The starting design was a 118-residue nanobody (VHH) directed at an acylphosphatase from Bdellovibrionota, and the model could not place it on that target with any confidence. All structures and effects on binding described here were predicted by computer, and none was measured.

Target sequence: MLQMTLIIKGKVQRVGFRYSVVDFVHSEKLPIVGHVRNMPDGSVHVIAQGDIEALKELHRFCTKGPPRAEVREVEQDLIQINKAEFSDFVVLAD

Starting nanobody: EVQLVESGGGLVQPGGSLRLSCAASDYTFSSSIRGWYRQAPGKGREFVAAIKRNGNTIYADSVKGRFTISRDNSKNTVYLQMNSLRAEDTAVYYCAANGRHIFYWRYWGQGTQVTVSS

Computed backbone of the complex, before any changes:
């Protein structure tokens, strides 16, 4: 099982980004758990846990975001974990 | 243009071992992740293992505990030590390196055949 961390920079807050990520995970039925949140520096952070193929699909979506977003940069990391640490994929409050 | 060159494939009995090597043609070549994929006849390419620039490793569940990925930065070479080989490990093994994004495997080798058969 893998964990992907994304730090998404650009015009990415107040454009529906977080909710579009959760909607993508659920509507595509991706076997991914974790969360998405706004950060005080204006970035959006994603923690996603799942198999490598599901994480690839989520990463591809996050490089674009919803229509009103302008993604300028995505910092990314991938690590191996023993087991899932979350039960669903959700938006975290600021 | 950088080329990745695999070596070390061959025929081995079940329970045996092989060590694959993947050398980059340009000693200045650098990428954040180097890895191995495999492709059995009639199937798609399957992730096997990866090693990050910082030395951290990632393994598919099917090979964890049997395969070890490592690297030699002075030779710009990545290795895959394959122990306790099984018939289902039979495949063409490809080394790969990412480009800009961690899932974009921009560079691929030509492949080396591994056959596990009694």
């Amino acid at each position: 099982m893998l964990q992907m961390t994304l730090i998404i920079k650009g015009k990415v807050q107040r454009v529906g980004f977080r909710y579009s990520v959760v909607d993508f995970v659920h509507s595509e039925k991706l076997p991914i758990v974790g969360h998405v949140r706004n950060m005080p520096d204006g970035s959006v952070h994603v923690i996603a846990q799942g198999d490598i193929e599901a994480l690839k699909e989520l990463h591809r979506f996050c490089t674009k975001g919803p229509p009103r977003a302008e993604v300028r940069e995505v910092e990314q990391d991938l690590i191996q974990i023993n087991k899932a640490e979350f039960s669903d994929f959700v938006v975290l409050a600021d | 243009e950088v080329q990745l060159v695999e070596s070390g494939g061959g025929l081995v009995q079940p329970g045996g071992s092989l060590r694959l090597s993947c050398a980059a043609s340009d000693y200045t070549f650098s990428s954040s992740i180097r890895g191995w994929y495999r492709q059995a006849p009639g199937k798609g390419r399957e992730f096997v293992a990866a090693i990050k620039r910082n030395g951290n490793t990632i393994y598919a569940d099917s090979v964890k505990g049997r395969f070890t990925i490592s690297r030699d930065n002075s030779k710009n070479t990545v290795y895959l030590q394959m122990n306790s080989l099984r018939a289902e490990d039979t495949a063409v093994y490809y080394c790969a390196a990412n480009g800009r994004h961690i899932f974009y495997w921009r560079y691929w080798g030509q492949g080396t055949q591994v056959t596990v058969s009694s």

Residues are numbered sequentially along each chain, without an antibody numbering scheme. Mutations always refer to the nanobody, and each trial was built on and compared with the current lead, the best design up to that point.

## Trial 1: T57I and F103L

T57I in CDR2 and F103L in CDR3 were together predicted to impair binding. The pair exchanged a small polar side chain for a hydrophobic one and an aromatic ring for a shorter aliphatic group. Neither design had a reliable placement, so no contacts could explain the difference. The starting design remained the current lead.

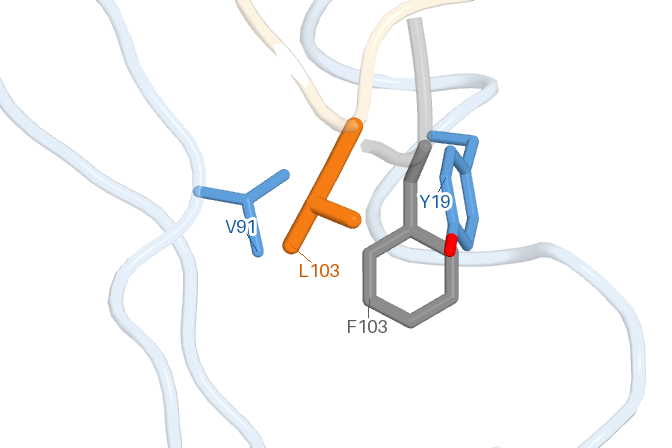
F103L near target Y19 and V91, with the old binder laid onto the new pose, the old side chain in gray, the new one in orange and target residues in blue. Only one of the repeated predictions is pictured each time, with dashes for its possible hydrogen bonds; only those that persist from model to model count as bonds in the text.

## Trial 2: Y59V, R100K and F103R

With Y59V in CDR2 and R100K and F103R in CDR3, the nanobody was less likely to bind, by the model. Two aromatic rings were removed and a positive charge was added. Its position on the target was still uncertain, leaving no structural explanation, and the mutations were dropped.

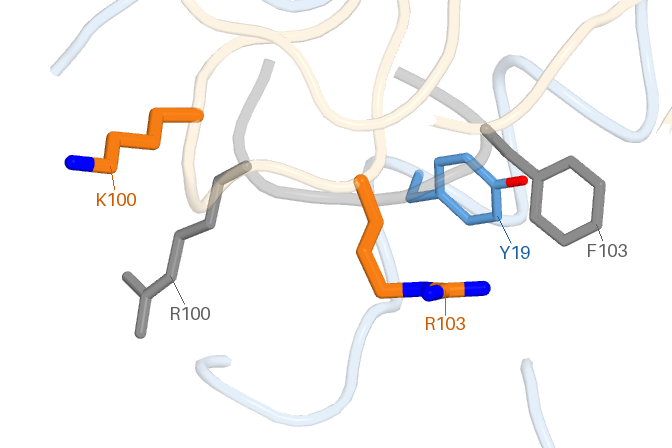
F103R and R100K with target Y19, the old binder laid onto the new pose.

## Trial 3: I58F, Y59K and F103Y

Combining I58F and Y59K in CDR2 with F103Y in CDR3 was predicted to diminish binding. These introduced a ring at 58, a charge at 59 and a hydroxyl at 103. Without a dependable complex to inspect, the cause could not be traced, and the starting design stayed in place.

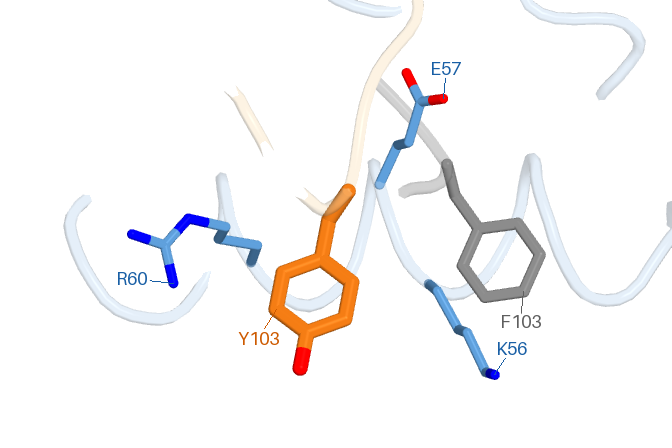
F103Y with target K56, E57 and R60, the old binder laid onto the new pose.

## Trial 4: K52Q

The single CDR2 mutation K52Q was predicted to improve binding. The nanobody now had a defined position, in which its Q52 hydrogen-bonded to the backbone of L78, on a strand of the target. Glutamine's neutral amide can donate or accept hydrogen bonds, and it probably suited this spot beside a leucine better than the charged tip of lysine did. This variant became the current lead.

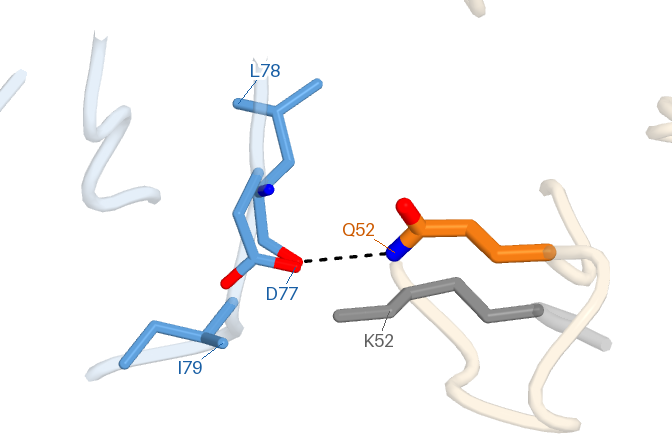
K52Q with target D77, L78 and I79.

## Trial 5: N56H and H101N

N56H in CDR2 and H101N in CDR3 made the nanobody far more likely to bind, by the model. Its N56 had only grazed target L78 and I79, whereas H56 hydrogen-bonded to target D77 and packed against both D77 and I79. A histidine ring offers a donor for a carboxylate as well as a flat face for packing. At 101, histidine had made only glancing contact with target H59, V74 and Q76, while the smaller asparagine settled against H59 and Q76.

The rest of the interface shifted too. Nanobody Q52 gained packing on target L78, nanobody N54 a hydrogen bond to target D77, and the backbone of nanobody I102 a hydrogen bond to target Q76. Nanobody F103 lost its packing on target L78, and nanobody Y104 lost its hydrogen bond and packing with target H59. A closer fit of both loops along the strand probably explained the gain, though neither mutation could be credited alone. Both were carried forward.

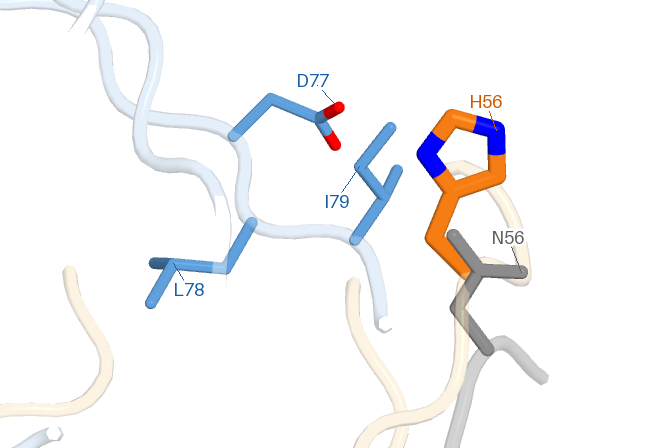
N56H with target D77, L78 and I79.

## Trial 6: I58W and F103E

A large drop in binding was predicted for I58W in CDR2 with F103E in CDR3. In the current lead, nanobody I58 lay against target L2, L78 and I79. Nanobody F103 was nestled among target I52, L55, K56 and H59 on a helix and M4 and Q76 on the strands. The variant lost its defined placement. Tryptophan may have been too bulky for the first patch, or glutamate too costly to bury in the largely hydrophobic second one. Neither was kept.

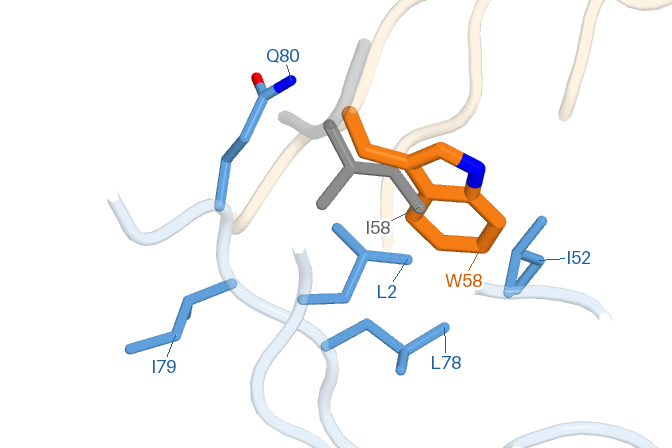
I58W with target L2, I52, L78, I79 and Q80.

## Trial 7: I102L

I102L, in CDR3, was predicted to impair binding. Isoleucine had packed against target I52 and L78, with a backbone hydrogen bond to target Q76. Leucine kept the bond and the L78 contact but no longer touched I52, and nanobody H56 stopped packing on target D77. The two side chains are isomers, so shape was the likely issue: isoleucine branches at the beta carbon, next to the backbone, and leucine one carbon further out. The current lead was unchanged.

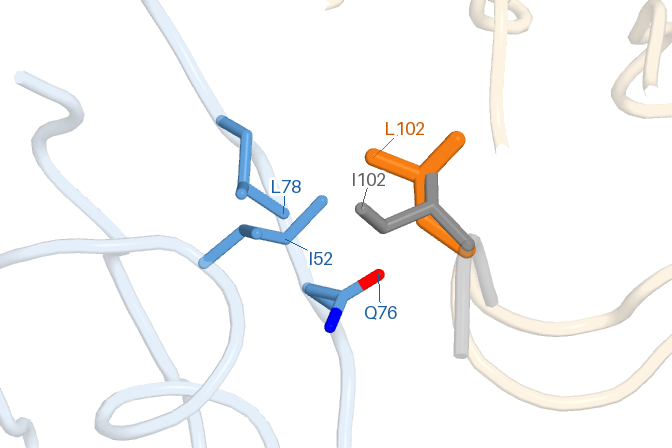
I102L with target I52, Q76 and L78.

## Trial 8: I102V

Predicted binding was essentially unchanged by I102V. Like leucine, valine kept the backbone bond to target Q76 and the packing on target L78 while giving up target I52. Losing I52 was therefore unlikely to be the whole reason for leucine's result. Valine shares isoleucine's beta branch, which favors an extended backbone and may have been the more important feature. With no gain, the current lead kept I102.

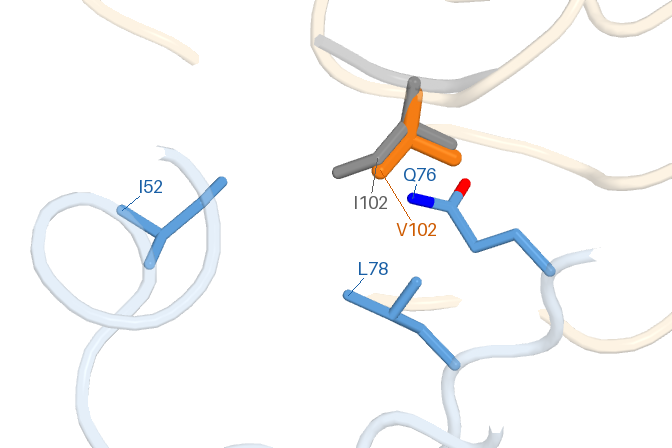
I102V with target I52, Q76 and L78.

## Trial 9: Y59F

With Y59F in CDR2, the nanobody was about as likely to bind as before, by the model. This residue hydrogen-bonded to target Q80 through its backbone, so removing the tyrosine hydroxyl left the bond intact. Nanobody Y104 regained packing on target H59, with no evident benefit. The mutation was not adopted.

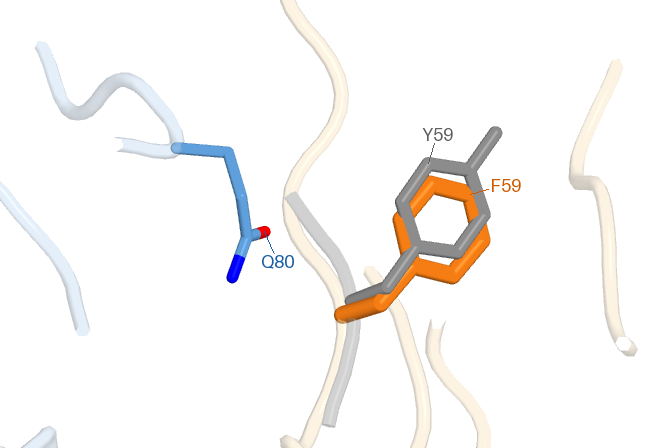
Y59F with target Q80.

## Trial 10: N54D and I58T

The CDR2 pair N54D and I58T was predicted to diminish binding sharply. Nanobody N54 had hydrogen-bonded to target D77, and nanobody I58 had covered target L2, L78 and I79, but the variant could no longer be placed reliably. Aspartate would put a negative charge beside another carboxylate, and threonine would offer a smaller, more polar surface to a hydrophobic patch. Either could have been responsible, and both were discarded.

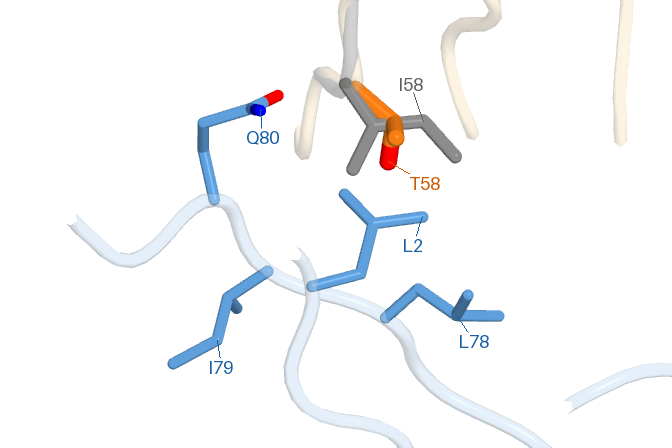
I58T with target L2, L78, I79 and Q80, the variant laid onto the earlier design's pose.

## Trial 11: I102T

I102T alone left the nanobody far less likely to bind, by the model. Isoleucine's contacts with target I52, L78 and Q76 gave way to an uncertain placement. Threonine has nearly the shape of the tolerated valine, but with a hydroxyl in place of a methyl group. Taken with the leucine result, this suggested that position 102 needed to be both hydrophobic and beta-branched. The current lead stood.

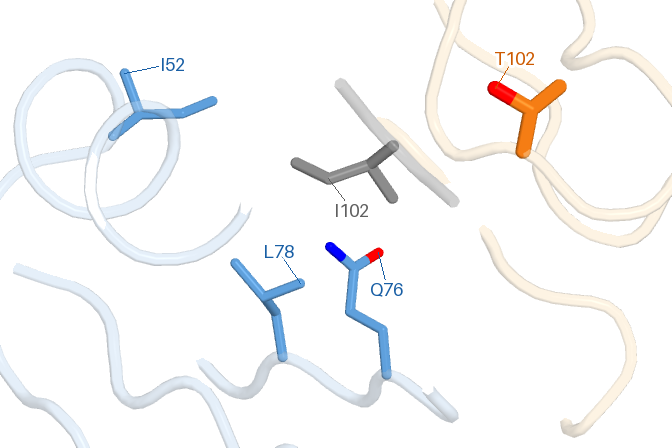
I102T with target I52, Q76 and L78, the variant laid onto the earlier design's pose.

## Trial 12: S31N, Y59F and I102V

S31N in CDR1, combined with Y59F and I102V, was predicted to boost binding. Position 31 had no steady contact with the target before or after. Nanobody F59 kept the backbone bond to target Q80, and nanobody V102 kept the backbone bond to target Q76 and the packing on L78, though not on I52. In the nanobody framework, K64 gained a hydrogen bond to the backbone of target I81, while nanobody H56 lost its packing on target D77.

Y59F and I102V had each been neutral alone, so the gain could have come from an indirect effect of S31N or from the combination. The contacts did not settle this. All three mutations entered the current lead.

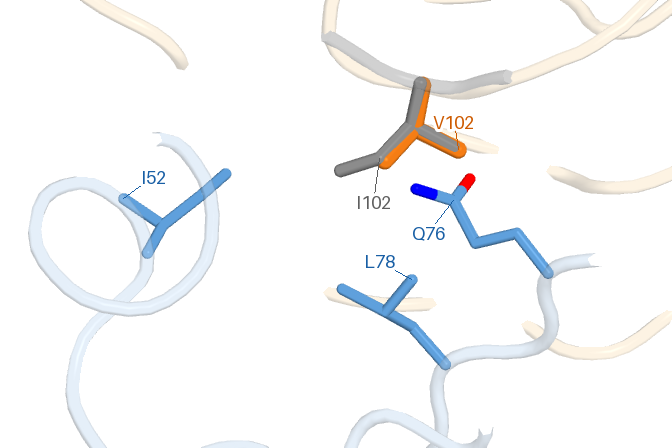
I102V with target I52, Q76 and L78.

## Trial 13: F59I, N101S and F103W

F59I in CDR2, with N101S and F103W in CDR3, was predicted to impair binding severely. Nanobody I59 retained the backbone bond to target Q80, and S101 hydrogen-bonded to target Q76, where asparagine had packed. Tryptophan occupied much the same site as F103, but touched target L78 instead of I52.

Although nanobody H56 recovered its packing on target D77, other contacts loosened. Nanobody I58 came off target I79, nanobody D61 lost its hydrogen bond to the backbone of target M1, and nanobody K64 no longer packed on target Q80. The larger ring at 103 may have displaced the nanobody, or losing the ring at 59 may have unsettled the segment around it. The variant was set aside.

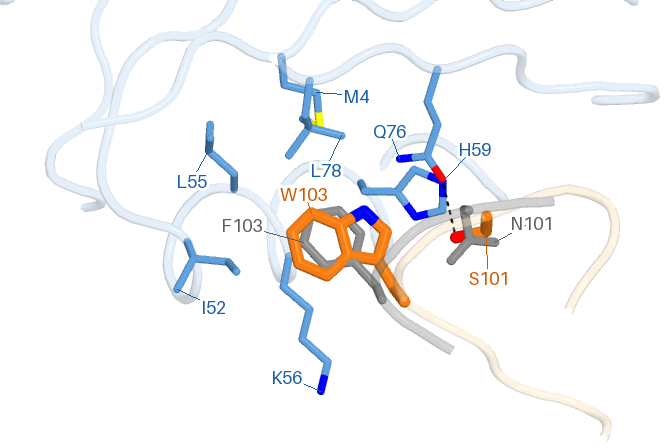
F103W and N101S with target M4, I52, L55, K56, H59, Q76 and L78.

## Trial 14: Q52L, T57G and F59Y

By the model, the CDR2 mutations Q52L, T57G and F59Y made binding much less likely. Leucine still packed on target L78 but could not make glutamine's hydrogen bond to its backbone. Position 57 only brushed target Q80 in either form, and position 59 kept its backbone bond to that residue. Nanobody N54 and H56 both lost their hydrogen bonds to target D77, and H56 also left target I79. Removing the polar anchor at 52, perhaps compounded by a flexible glycine, plausibly loosened the loop. None of the three was retained.

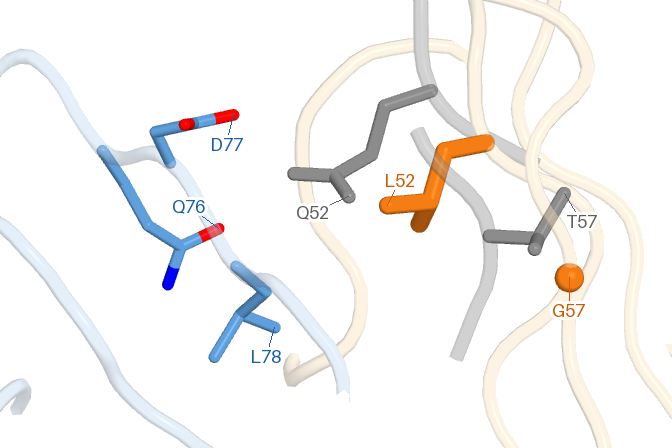
Q52L and T57G with target Q76, D77 and L78.

## Trial 15: N54V and F103K

N54V in CDR2 and F103K in CDR3 were predicted to diminish binding greatly. The model lost confidence in where the nanobody sat. Valine could not replace asparagine's hydrogen bond to target D77, and lysine would bring a charge into the pocket around target M4, I52 and L55, close to the positive target K56. Their effects could not be separated, and the current lead was kept.

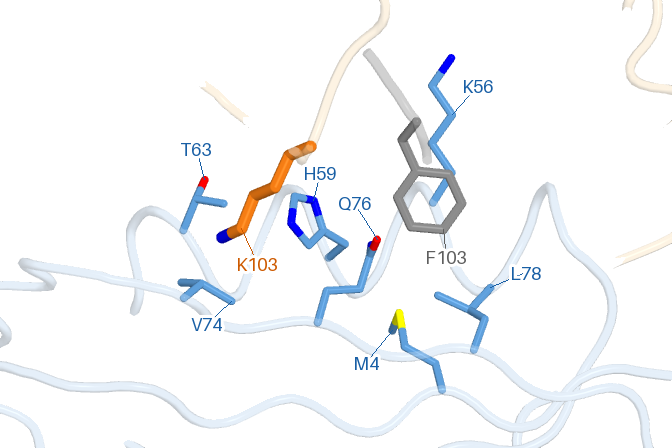
F103K with target M4, K56, H59, T63, V74, Q76 and L78, the variant laid onto the earlier design's pose.

## Trial 16: T57Q and F103V

The variant carrying T57Q in CDR2 and F103V in CDR3 was far less likely to bind, by the model, and had no dependable placement. Nanobody T57 had been marginal, just skimming target Q80, whereas F103 had spanned the pocket between the target's helix and strands. Valine was probably too short to fill that space, although a contribution from T57Q could not be excluded. Both were rejected.

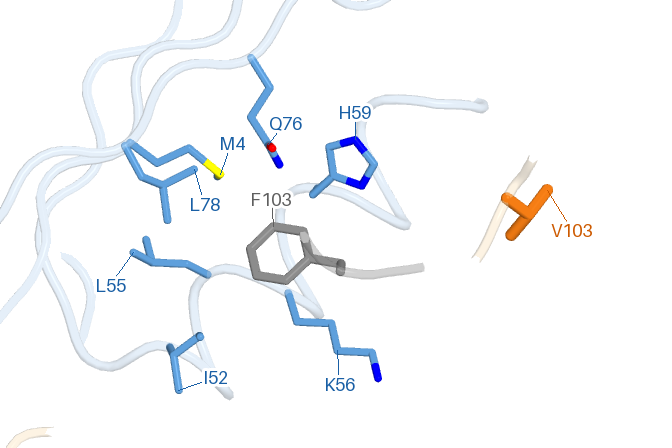
F103V with target M4, I52, L55, K56, H59, Q76 and L78, the variant laid onto the earlier design's pose.

## Trial 17: F103Y

On its own, F103Y was predicted to impair binding heavily. Phenylalanine had packed against target M4, I52, L55, K56, H59 and Q76, yet adding one hydroxyl was enough to make the whole placement uncertain. The pocket probably lacked either room or a hydrogen-bonding partner for that group. This isolated mutation gave the clearest evidence that the site was selective for phenylalanine, which stayed in the current lead.

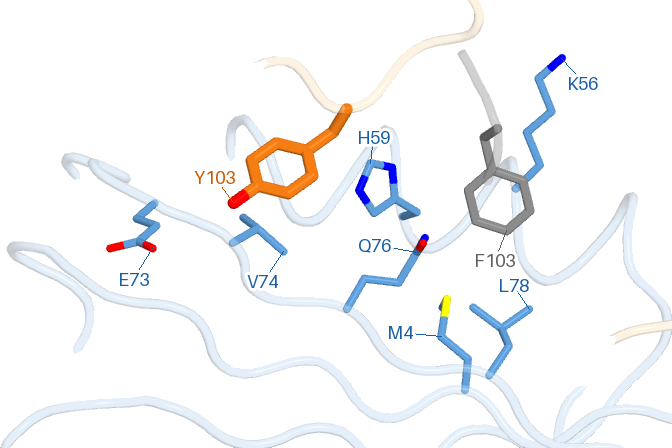
F103Y with target M4, K56, H59, E73, V74, Q76 and L78, the variant laid onto the earlier design's pose.

## Trial 18: G99W and Y104D

Two CDR3 mutations, G99W and Y104D, were together predicted to improve binding. Position 99 made no steady target contact as either residue. Nanobody Y104 had packed on target K56 and H59, while D104 only grazed H59, and nanobody K64 lost its bond to the backbone of target I81.

These contact losses did not explain the gain. Replacing glycine may have stiffened the loop, or aspartate may have suited the positive charge around target K56 and R60, although no salt bridge was seen. The pair was carried into the current lead.

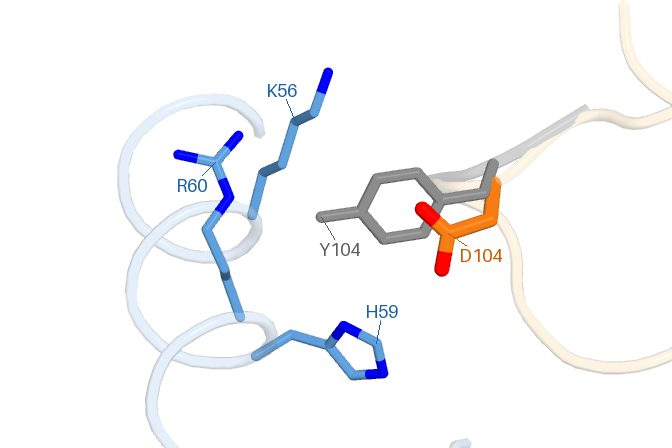
Y104D with target K56, H59 and R60.

## Trial 19: N101I

N101I, in CDR3, left the nanobody less likely to bind, by the model. Isoleucine packed against target H59 and Q76 just as asparagine had, but neighboring nanobody F103 lost its contacts with target M4 and Q76. A branched, hydrophobic side chain against these polar residues may have shifted the loop and partly unseated the phenylalanine. N101 was retained.

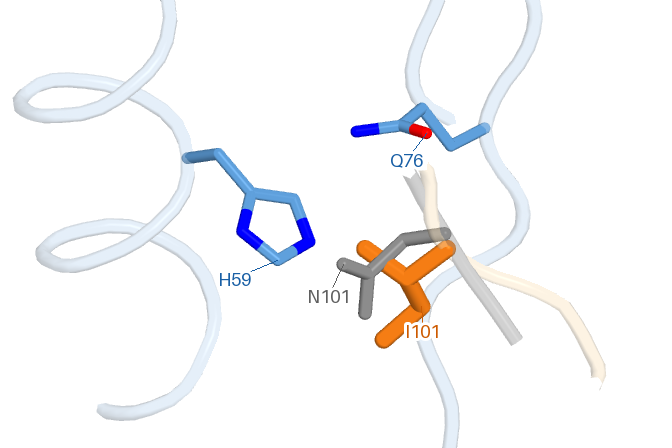
N101I with target H59 and Q76.

## The final design

The best design overall came from trial 18 and carried S31N, K52Q, N56H, Y59F, G99W, H101N, I102V and Y104D. By the model, it was far more likely to bind than the starting nanobody, and its interface was confidently predicted.

Final nanobody: EVQLVESGGGLVQPGGSLRLSCAASDYTFSNSIRGWYRQAPGKGREFVAAIQRNGHTIFADSVKGRFTISRDNSKNTVYLQMNSLRAEDTAVYYCAANWRNVFDWRYWGQGTQVTVSS

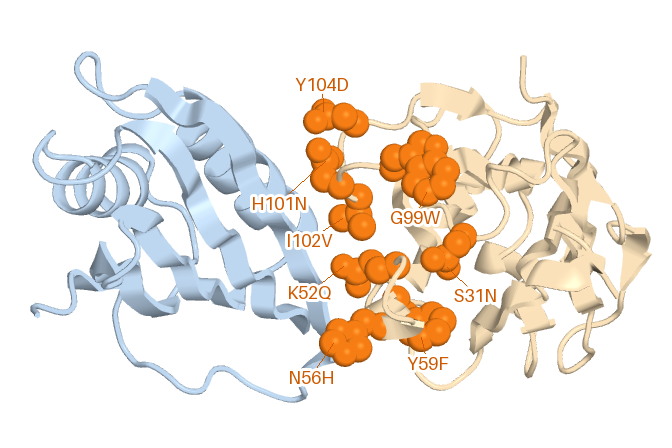
The whole final complex, with the target in pale blue, the nanobody in pale orange and the side chains that differ from the start as orange spheres.

## What the predictions favored

The predictions favored a nanobody that followed the target strand from Q76 to Q80 and filled the pocket between the target's strands and its helix at I52 to H59. In CDR3, that meant phenylalanine at 103, a hydrophobic beta-branched valine or isoleucine at 102 against target L78, and asparagine over isoleucine at 101, against target H59 and Q76.

In CDR2, they favored polar groups along the strand: glutamine at 52 for the backbone of target L78, and asparagine at 54 and histidine at 56 for target D77. Isoleucine at 58 covered target L2, L78 and I79, and either phenylalanine or tyrosine served at 59, whose backbone bonded to target Q80. Nanobody framework residues F47, D61 and K64 completed the interface, contacting target I52, M1 and Q80, respectively. N31, W99 and D104 arrived in favorable combinations, but their individual roles were unresolved.

The clearest things to avoid were tyrosine at 103, threonine or leucine at 102, isoleucine at 101 and lysine at 52. On weaker evidence from combined mutations, the predictions also disfavored charged, smaller or larger residues at 103, bulkier or polar ones at 58, and replacements at 52 or 54 that gave up the hydrogen bonds to the target strand.